# Single and paired edits in an antibody Fv against a transferrin-binding protein-like solute binding protein

The target was a transferrin-binding protein-like solute binding protein from Rhizobium meliloti, and the sequence shown may be one domain of it. The binder was an antibody Fv, made of a heavy chain (VH) and a light chain (VL). Structures and changes in binding alike were computed by a model, and nothing was measured at the bench.

Target sequence: MGAFSLGSETAKADVPTSSTATFKGTAGGIYVDTVGYDVMSADAALDVDFGDNTARFRTNNTRLEAGGTAANLDMSGKLDIAAGGLSGNIATADQSMSGTVDGRFYGSGAQEVGGTFDLKGNNATMVGGYGTVKQP

Starting design: VH: QVQLVQSGAEVKKPGSSVKVSCKASGYTFTDNDFHWVRQAPGQGLEWIGYIDRDSGKTEYNQKFKDKATITADESTNTAYMELSSLRSEDTAVYYCAREEVYIVYWGQGTLVTVSS VL: DIQMTQSPSTLSASVGDRVTITCSASSSIFGLHWYQQKPGKAPKLLIYTNSNLASGVPARFSGSGSGTEFTLTISSLQPDDFATYYCHQESTYKWTFGQGTKVEVK

Predicted starting complex, target first:
């Protein structure tokens, strides 16, 4: 698995406090079960409410490189914004795995969000990262 | 997996108030929000608002912010919605609901009838 | 706030008909859900996140769309399908429902 890299982290004081924004991008990582591992990819999105200090992380169109379409592994979770970062709980659509997701804002205007996720359950794990860009 | 059980039907006079409860049981994975939704007879679904059980943070549909007050008791995993200054147009079924990763679990609904 | 406009409001159809219901969002959303509701019952999930069929829902139901335009299709209407249908979005946990589409016997 390769490293994820984003631009300069948004300073805490520069994170907006009263607007909403949608971020879209991709997620990627490793799915491991009792048989072996597979590479996962998905579309990722965050809907952020800076006034409420909340966000919704979601993925769609999840695929496994060897296993193919895996909509059952689409993820959803609620994140809290605190100290300029994002963190929260997350689970898969089939509810077979759950865990945590985190994120940071990047750019002088919080133009990007990136972070990681780590899920376990049903004798499997899924770990990875995501990167998203603010939408107009 | 998640069950939501609401308090029973209420018949109220105009000008009074009512408090509806919603007790959740079962495991939750992603959030602790309780949502409230209204459905007047023959009408569509209207979102009233939510509460985060743990923090107590609330948000309301602007239409209901002077009508509804949502509270929660995290120790009993129960949310409450109080409707004040009841009028005949407040007659409706009131649902509580929670989302568990794309699936919304609904309570059975509580009929509140406001009549003189 | 995101507004959802659902059409048609009422649809008369016969068993066997193909039924199409649309929902438009005032701005782009990640995903839209579809519910069926029968009188005296809580809504029942049919489709989550645009096109994913919920567990136990017959394959004649399908969803499509992304961004701002979404469609629920019933490929061959059955007697059990006469009901009211709603679209639902939950961006940032502030929920919005479409106005509903009542599917009635022609």
């Amino acid at each position: 698995m390769g490293a994820f890299s984003l631009g300069s982290e948004t300073a805490k004081a520069d994170v907006p406090t009263s607007s909403t924004a949608t971020f879209k991008g991709t997620a990627g990582g490793i799915y491991v079960d009792t048989v072996g591992y597979d590479v996962m990819s998905a579309d990722a999105a965050l809907d952020v409410d800076f006034g409420d200090n909340t966000a919704r992380f979601r993925t769609n169109n999840t695929r496994l490189e060897a296993g193919g379409t895996a909509a059952n592994l689409d993820m959803s979770g609620k994140l809290d914004i605190a100290a300029g970062g994002l963190s929260g709980n997350i689970a898969t659509a089939d509810q077979s795995m759950s865990g945590t997701v985190d994120g940071r804002f990047y750019g002088s205007g919080a133009q990007e969000v990136g972070g990681t996720f780590d899920l376990k359950g049903n004798n499997a794990t899924m770990v990875g990262g995501y990167g998203t860009v603010k939408q107009p | 997996q998640v069950q939501l059980v609401q308090s029973g039907a209420e018949v109220k006079k105009p000008g009074s108030s009512v408090k509806v409860s919603c007790k959740a049981s079962g495991y939750t994975f992603t959030d602790n929000d309780f949502h409230w939704v209204r459905q007047a007879p023959g009408q569509g679904l209207e979102w009233i608002g939510y509460i985060d059980r743990d923090s107590g943070k609330t948000e309301y549909n602007q239409k209901f912010k002077d009508k509804a007050t949502i509270t929660a008791d995290e120790s009993t995993n129960t949310a409450y919605m109080e409707l004040s200054s009841l009028r005949s147009e407040d007659t409706a079924v009131y649902y509580c609901a929670r989302e568990e990763v794309y699936i919304v679990y609904w309570g059975q609904g509580t009929l509140v009838t406001v009549s003189s | 706030d995101i507004q959802m406009t659902q059409s048609p409001s009422t649809l008369s159809a016969s068993v066997g008909d193909r039924v199409t219901i649309t929902c438009s969002a005032s701005s782009s959303i990640f995903g839209l859900h579809w519910y069926q509701q029968k009188p005296g019952k809580a809504p029942k999930l049919l489709i989550y996140t645009n096109s994913n069929l919920a567990s136990g829902v017959p394959a004649r139901f399908s969803g499509s769309g992304s961004g701002t335009e979404f469609t629920l299709t019933i490929s061959s209407l059955q007697p059990d399908d006469f009901a009211t249908y709603y679209c639902h979005q939950e961006s940032t946990y502030k929920w919005t429902f479409g106005q509903g589409t009542k599917v009635e016997v022609k």

Residues are numbered sequentially along each chain. The site on the target was built mostly from strands, with short loops at its edges. Its surface was mixed. Target K24, R56, R58 and K78 supplied positive charge, D47, D49, D52, D74 and D80 supplied negative charge, and small or nonpolar residues such as A45, I90, A91 and A93 lay between them. The starting design was the first baseline. Each mutant was compared with the baseline of its moment and replaced it only if it came out ahead.

## VH V101N

The V101N mutant, edited in CDR-H3, was predicted to weaken binding, and the baseline stayed as it was. V101 had lain against target S76, A91, T92 and A93, whereas N101 kept only A93. A likely reason is that a polar amide suited this largely nonpolar contact less well than valine did.

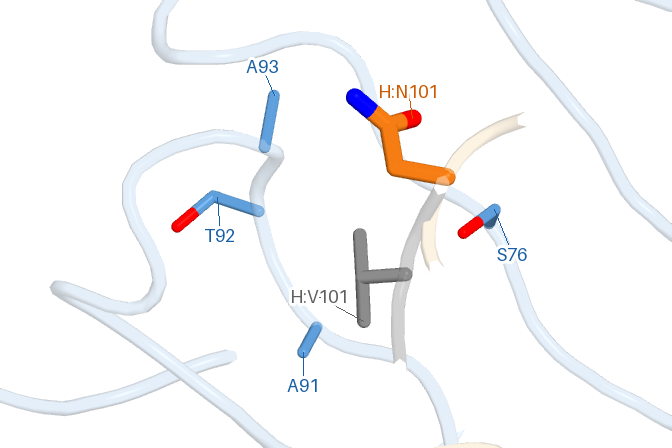
Close-up of VH V101N with target S76, A91, T92 and A93; the old side chain is gray, the new one orange and the target's residues blue. Each close-up shows one of several predicted models, with close polar atoms joined by dashes; the text follows the consensus of the predictions, so the two can differ.

## VH Y50F with VL F30L

This mutant joined Y50F in CDR-H2 to F30L in CDR-L1, and it came out behind the baseline in the prediction. VL F30 had touched target A45, R58, T59 and N60. L30 kept A45 but turned to T22, K24 and D47 instead. VH Y50, which had only come near D52 and K78, made no lasting contact as phenylalanine. The loss of the aromatic ring beside R58 may have mattered, but the two edits were not separated. The baseline was retained.

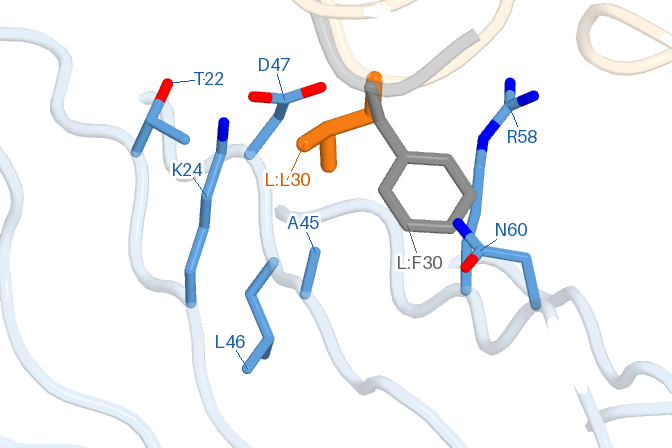
Close-up of VL F30L with target T22, K24, A45, L46, D47, R58 and N60.

## VH E99V with VH E100F

Two neighboring acids in CDR-H3 were replaced by nonpolar residues, and a large loss of binding was predicted. The baseline was kept. E99 had formed a salt bridge with target R56, while E100 had only approached Q95. The mutant's placement on the target could not be modelled with confidence, so its new contacts cannot be read. Removing the negative partner of R56 probably contributed, though the pair of edits leaves the share of each unknown.

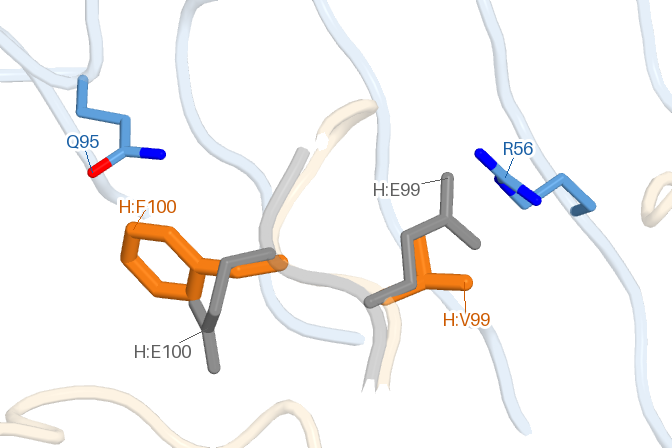
Close-up of VH E99V and E100F, with the mutant laid onto the earlier design's pose, beside target R56 and Q95.

## VH V101L

With leucine in place of valine at VH position 101, binding was again predicted to weaken, and the edit was not carried forward. L101 still touched target S76, T92 and A93 but lost A91. Elsewhere, VH Y50 gained a hydrogen bond to K78 and VL Y93 gained one to R56, while VL F30 lost its contact with T59. These gains did not offset the loss. Since the smaller valine was also preferred to asparagine, the pocket appears to favor a side chain that is both nonpolar and compact.

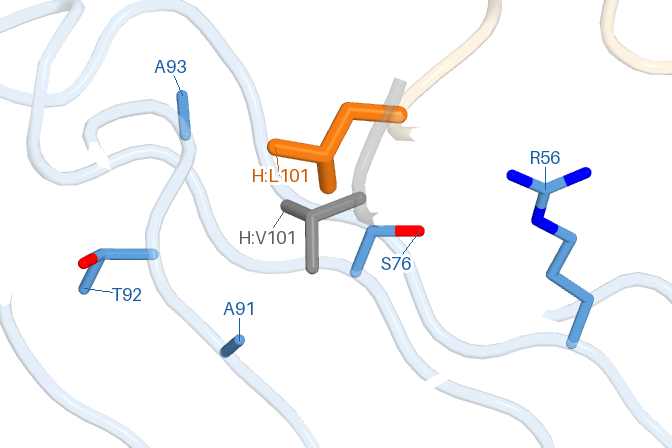
Close-up of VH V101L with target R56, S76, A91, T92 and A93.

## VL S91H

The S91H edit in CDR-L3 was predicted to leave binding essentially unchanged, so the baseline was not replaced. S91 had sat near target D47 and R58 without firm contact. H91 settled against D47 and formed a hydrogen bond to it, but the hydrogen bond between VL S28 and K24 disappeared. One polar contact gained and another lost may have roughly cancelled.

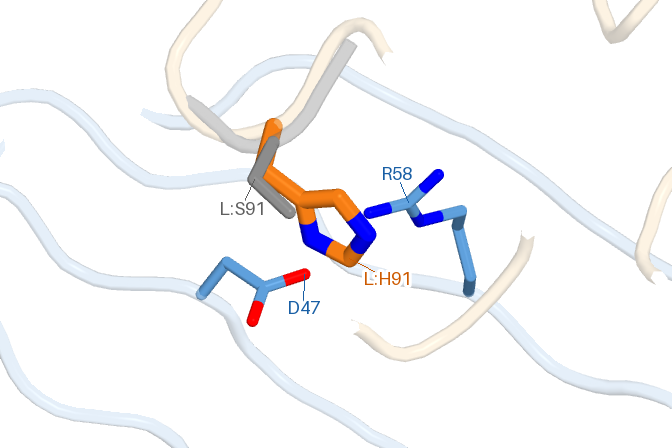
Close-up of VL S91H with target D47 and R58.

## VH T30N with VL T92N

Asparagine was introduced at T30 in CDR-H1 and at T92 in CDR-L3, and the mutant was predicted to weaken binding. The baseline therefore stood. VH T30 had rested on target G77, I90 and A91, but N30 touched only N89. VL N92 stayed merely close to D47, as T92 had been. The more polar asparagine may have suited I90 and A91 poorly, although the paired test does not assign the loss to either edit.

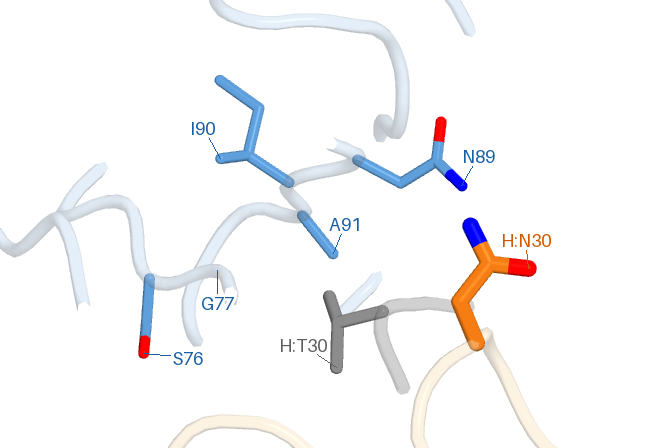
Close-up of VH T30N with target S76, G77, N89, I90 and A91.

## VL F30K

Replacing the aromatic F30 with lysine was predicted to weaken binding by a large margin, and the baseline remained in place. F30 had covered target A45, R58, T59 and N60. No reliable placement was obtained for the mutant, so contacts for K30 cannot be described. Lysine brought positive charge to a region that already held target K24 and R58, and repulsion is a plausible cause, together with loss of the ring.

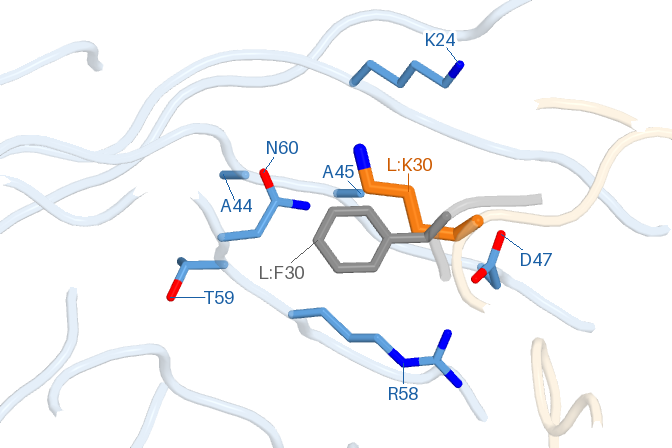
Close-up of VL F30K with target K24, A44, A45, D47, R58, T59 and N60.

## VH E59D with VL K94E

This mutant shortened an acid in CDR-H2 and reversed a charge in CDR-L3. It fell behind the baseline in the prediction and was set aside. VH E59 had lain close to target D52, a pairing of like charges, and D59 no longer did so. VL position 94 made no lasting contact before or after. The mutant even gained a salt bridge from VH D33 to R56 and a hydrogen bond from VL Y93 to T54. The contacts do not explain the loss.

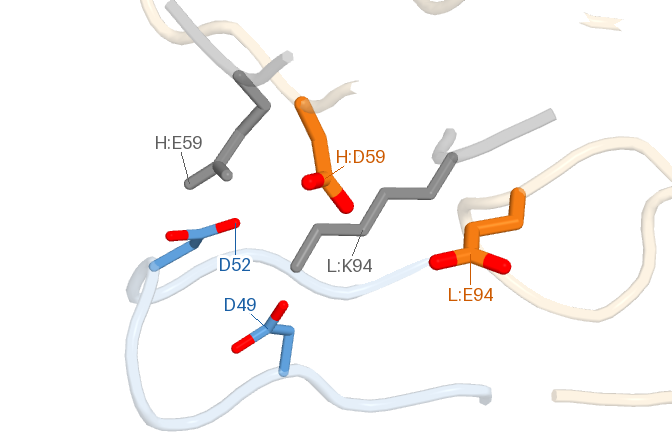
Close-up of VH E59D and VL K94E with target D49 and D52.

## VH S55K with VL Y93F

The mutant carrying S55K in CDR-H2 and Y93F in CDR-L3 was predicted to strengthen binding, and it became the new baseline. VH S55 had made no lasting contact, whereas K55 formed a salt bridge with target D80. VL F93 kept the contacts of Y93 with R56 and K78 and added T54 and A55. A contact between VH Y102 and S76 was lost. Opposite charges at D80 and a less polar ring at position 93 could both have helped, but the gain belongs to the pair.

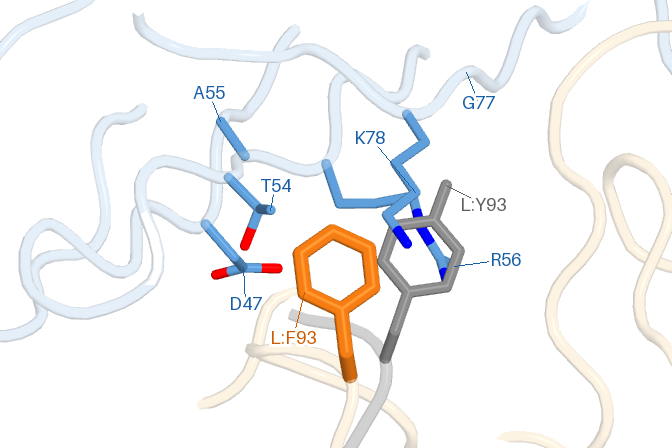
Close-up of VL Y93F with target D47, T54, A55, R56, G77 and K78.

## VL S91K

Tested against the new baseline, S91K was predicted to make no real difference and was not kept. S91 had again only approached target D47 and R58. K91 lay against D47 and formed a hydrogen bond to T22, and the neighboring VL T92 also came into contact with D47. These additions brought no predicted benefit, and the contacts alone do not show why.

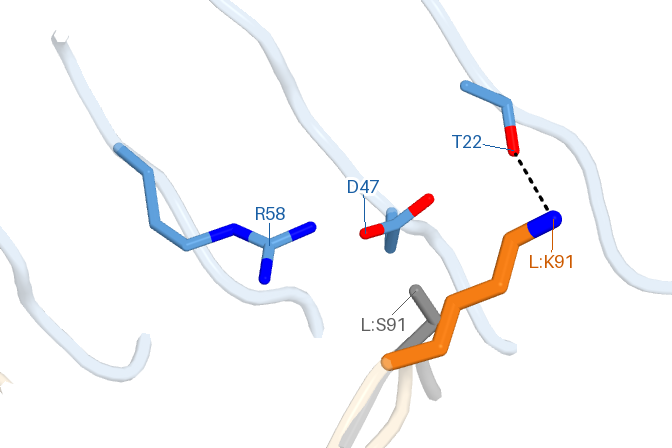
Close-up of VL S91K with target T22, D47 and R58.

## VL S91N with VL F93Q

Two edits in CDR-L3, S91N and F93Q, together came out behind in the prediction, leaving the baseline unchanged. N91 touched target D47. Q93 formed a hydrogen bond to T54 and still met K78, but it gave up the contacts of F93 with A55 and R56. New interactions elsewhere, including a salt bridge from VL K94 to D49, did not compensate. Loss of the aromatic ring at position 93 is a reasonable suspect, although S91N was not tested alone.

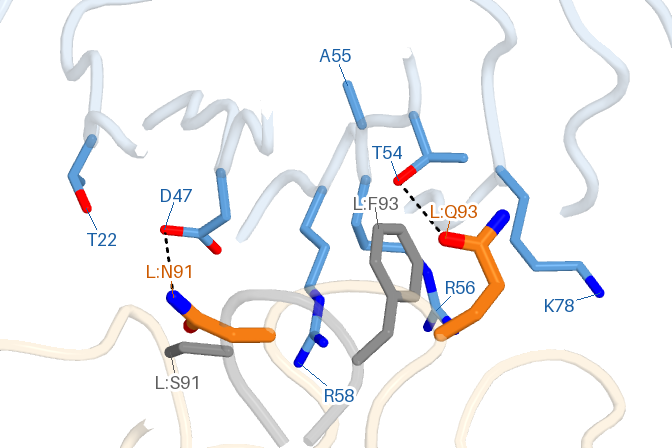
Close-up of VL S91N and F93Q with target T22, D47, T54, A55, R56, R58 and K78.

## VL E90D

Shortening the acid at VL position 90 was predicted to strengthen binding, and the E90D mutant became the baseline. Like E90, D90 formed salt bridges with target R56 and R58, and its own backbone now also formed a hydrogen bond to R56. On the heavy chain, Y102 gained contacts with R58 and S76, F29 exchanged A91 and Q95 for N89, and D31 lost K78. The shorter side chain may have let the loop sit closer to R56 while keeping its negative charge.

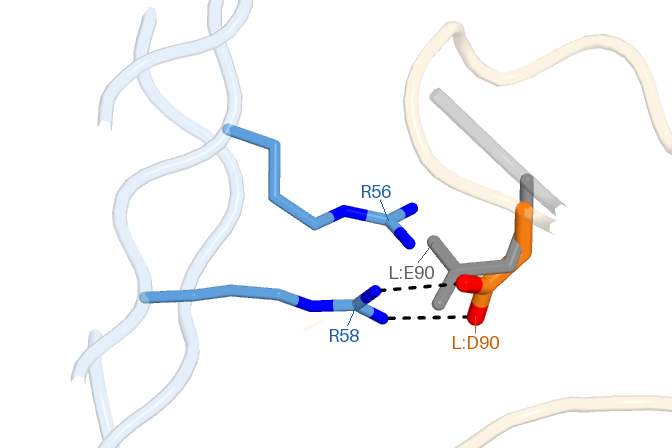
Close-up of VL E90D with target R56 and R58.

## VL S91H with VL T92L

S91H returned, now joined by T92L, and the mutant came out ahead in the prediction to become the next baseline. H91 lay against target D47. T92 had made no lasting contact, but L92 reached T20, D47, V48 and D49. The backbone of VH V101 also gained a hydrogen bond to R56, while VL S28 lost its hydrogen bond to K24. S91H alone had made no real difference in an earlier baseline, so the larger nonpolar side chain at position 92 probably contributed. T92L was not isolated, however.

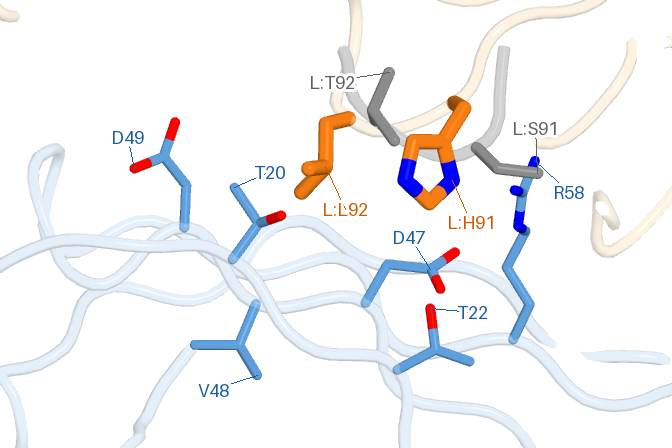
Close-up of VL S91H and T92L with target T20, T22, D47, V48, D49 and R58.

## VH Y50R with VL F30M

Y50R and F30M were combined, and binding was predicted to weaken. The baseline was unaffected. VL M30 kept only A45 of the four target residues that F30 had touched, losing R58, T59 and N60. VH R50 lay close to K78, placing two positive charges near each other. Either change could plausibly have cost binding, and this mutant does not separate them.

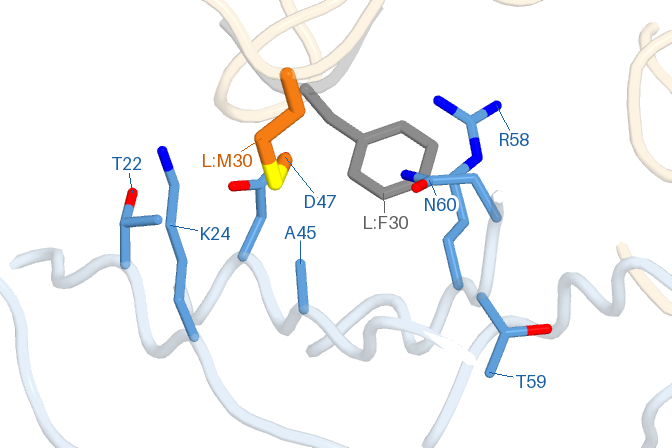
Close-up of VL F30M with target T22, K24, A45, D47, R58, T59 and N60.

## VL W95Y

The W95Y edit in CDR-L3 was predicted to weaken binding by a large margin and was rejected. W95 had made no lasting contact with the target, while Y95 formed a hydrogen bond to R56. Yet VH T30 lost its contacts with G77, I90 and A91, and VH E59 came close to the like-charged D49. The tryptophan may therefore have acted indirectly, by helping to hold the binding loops in place.

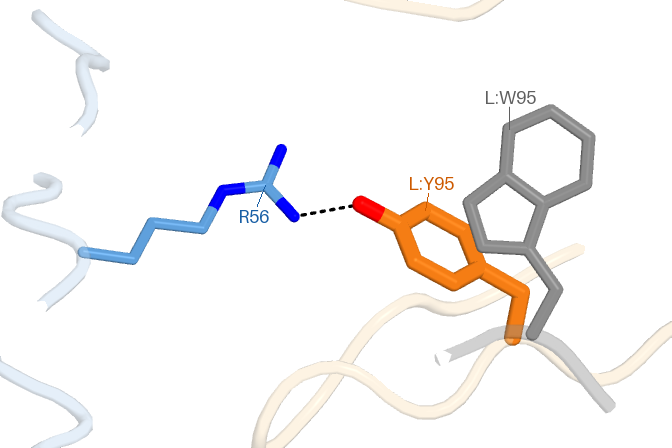
Close-up of VL W95Y with target R56.

## VH V101N with VL W95Y

Combining these two edits was also predicted to cause a large loss of binding, and the baseline was kept. The binder shifted on the target. N101 formed a hydrogen bond to S76 and touched it, but the contacts of V101 with A91, T92 and A93 were gone, as was its backbone hydrogen bond to R56. Y95 only came near R56. Each edit had been predicted to weaken binding alone, and nothing here suggested that one repaired the other.

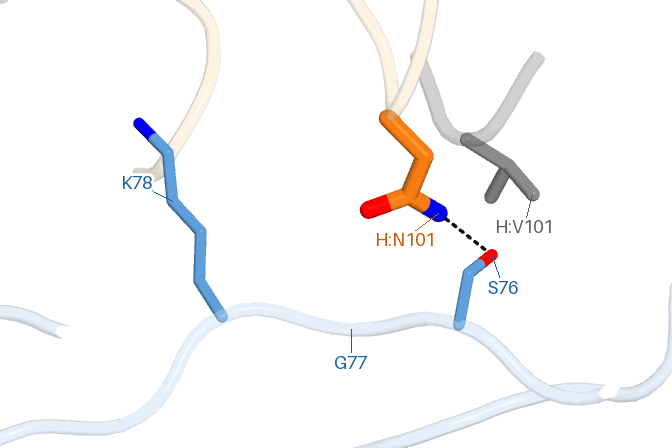
Close-up of VH V101N, with the old binder laid onto the new pose, beside target S76, G77 and K78.

## The best design

The best design was the mutant that added VL S91H and T92L to the earlier gains. Relative to the start it carried VH S55K and VL E90D, S91H, T92L and Y93F, and its binding was predicted to be far stronger. Its interface was modelled with confidence.

Best design: VH: QVQLVQSGAEVKKPGSSVKVSCKASGYTFTDNDFHWVRQAPGQGLEWIGYIDRDKGKTEYNQKFKDKATITADESTNTAYMELSSLRSEDTAVYYCAREEVYIVYWGQGTLVTVSS VL: DIQMTQSPSTLSASVGDRVTITCSASSSIFGLHWYQQKPGKAPKLLIYTNSNLASGVPARFSGSGSGTEFTLTISSLQPDDFATYYCHQDHLFKWTFGQGTKVEVK

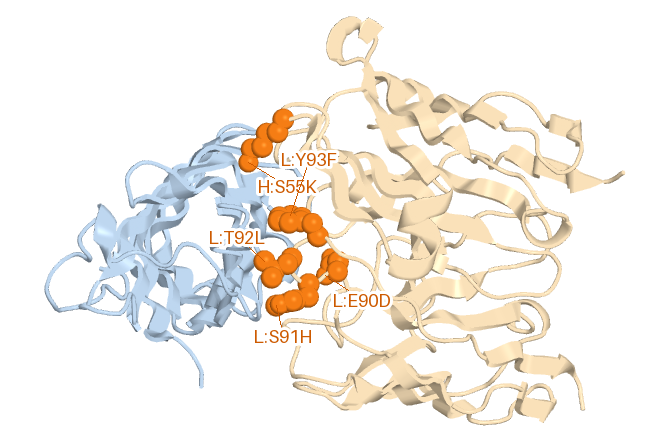
The whole final complex, with the target in pale blue, the binder in pale orange and the side chains that differ from the start as orange spheres.

## What this target wants from a binder

The predictions favored acids facing the target's positive patch. VL position 90 met R56 and R58, and aspartate was preferred there to glutamate. VH E99 also paired with R56, and its loss together with E100 was predicted to be very costly. VH D33 and D52 both paired with K78 in the best design, though neither was edited. At VH position 55, lysine offered the opposite charge to D80, but its benefit was seen only alongside VL Y93F.

Between the charges, the predictions favored well-fitted nonpolar side chains. VH position 101 wanted valine rather than leucine or asparagine. VL position 30 wanted phenylalanine: leucine, lysine and methionine all fared worse, though only lysine was tested alone. An aromatic residue also seemed to suit VL position 93, and leucine seemed to suit position 92, with the doubt that belongs to paired edits. VL position 91 was more tolerant, since histidine and lysine each changed little alone.

The predictions advised against adding positive charge near K24, R58 or K78, and against polar replacements where the binder meets A91 and its neighbors. They also favored keeping VL W95, despite its lack of direct contact. More contacts did not reliably mean stronger predicted binding, so a new hydrogen bond was worth little if it disturbed the rest of the interface.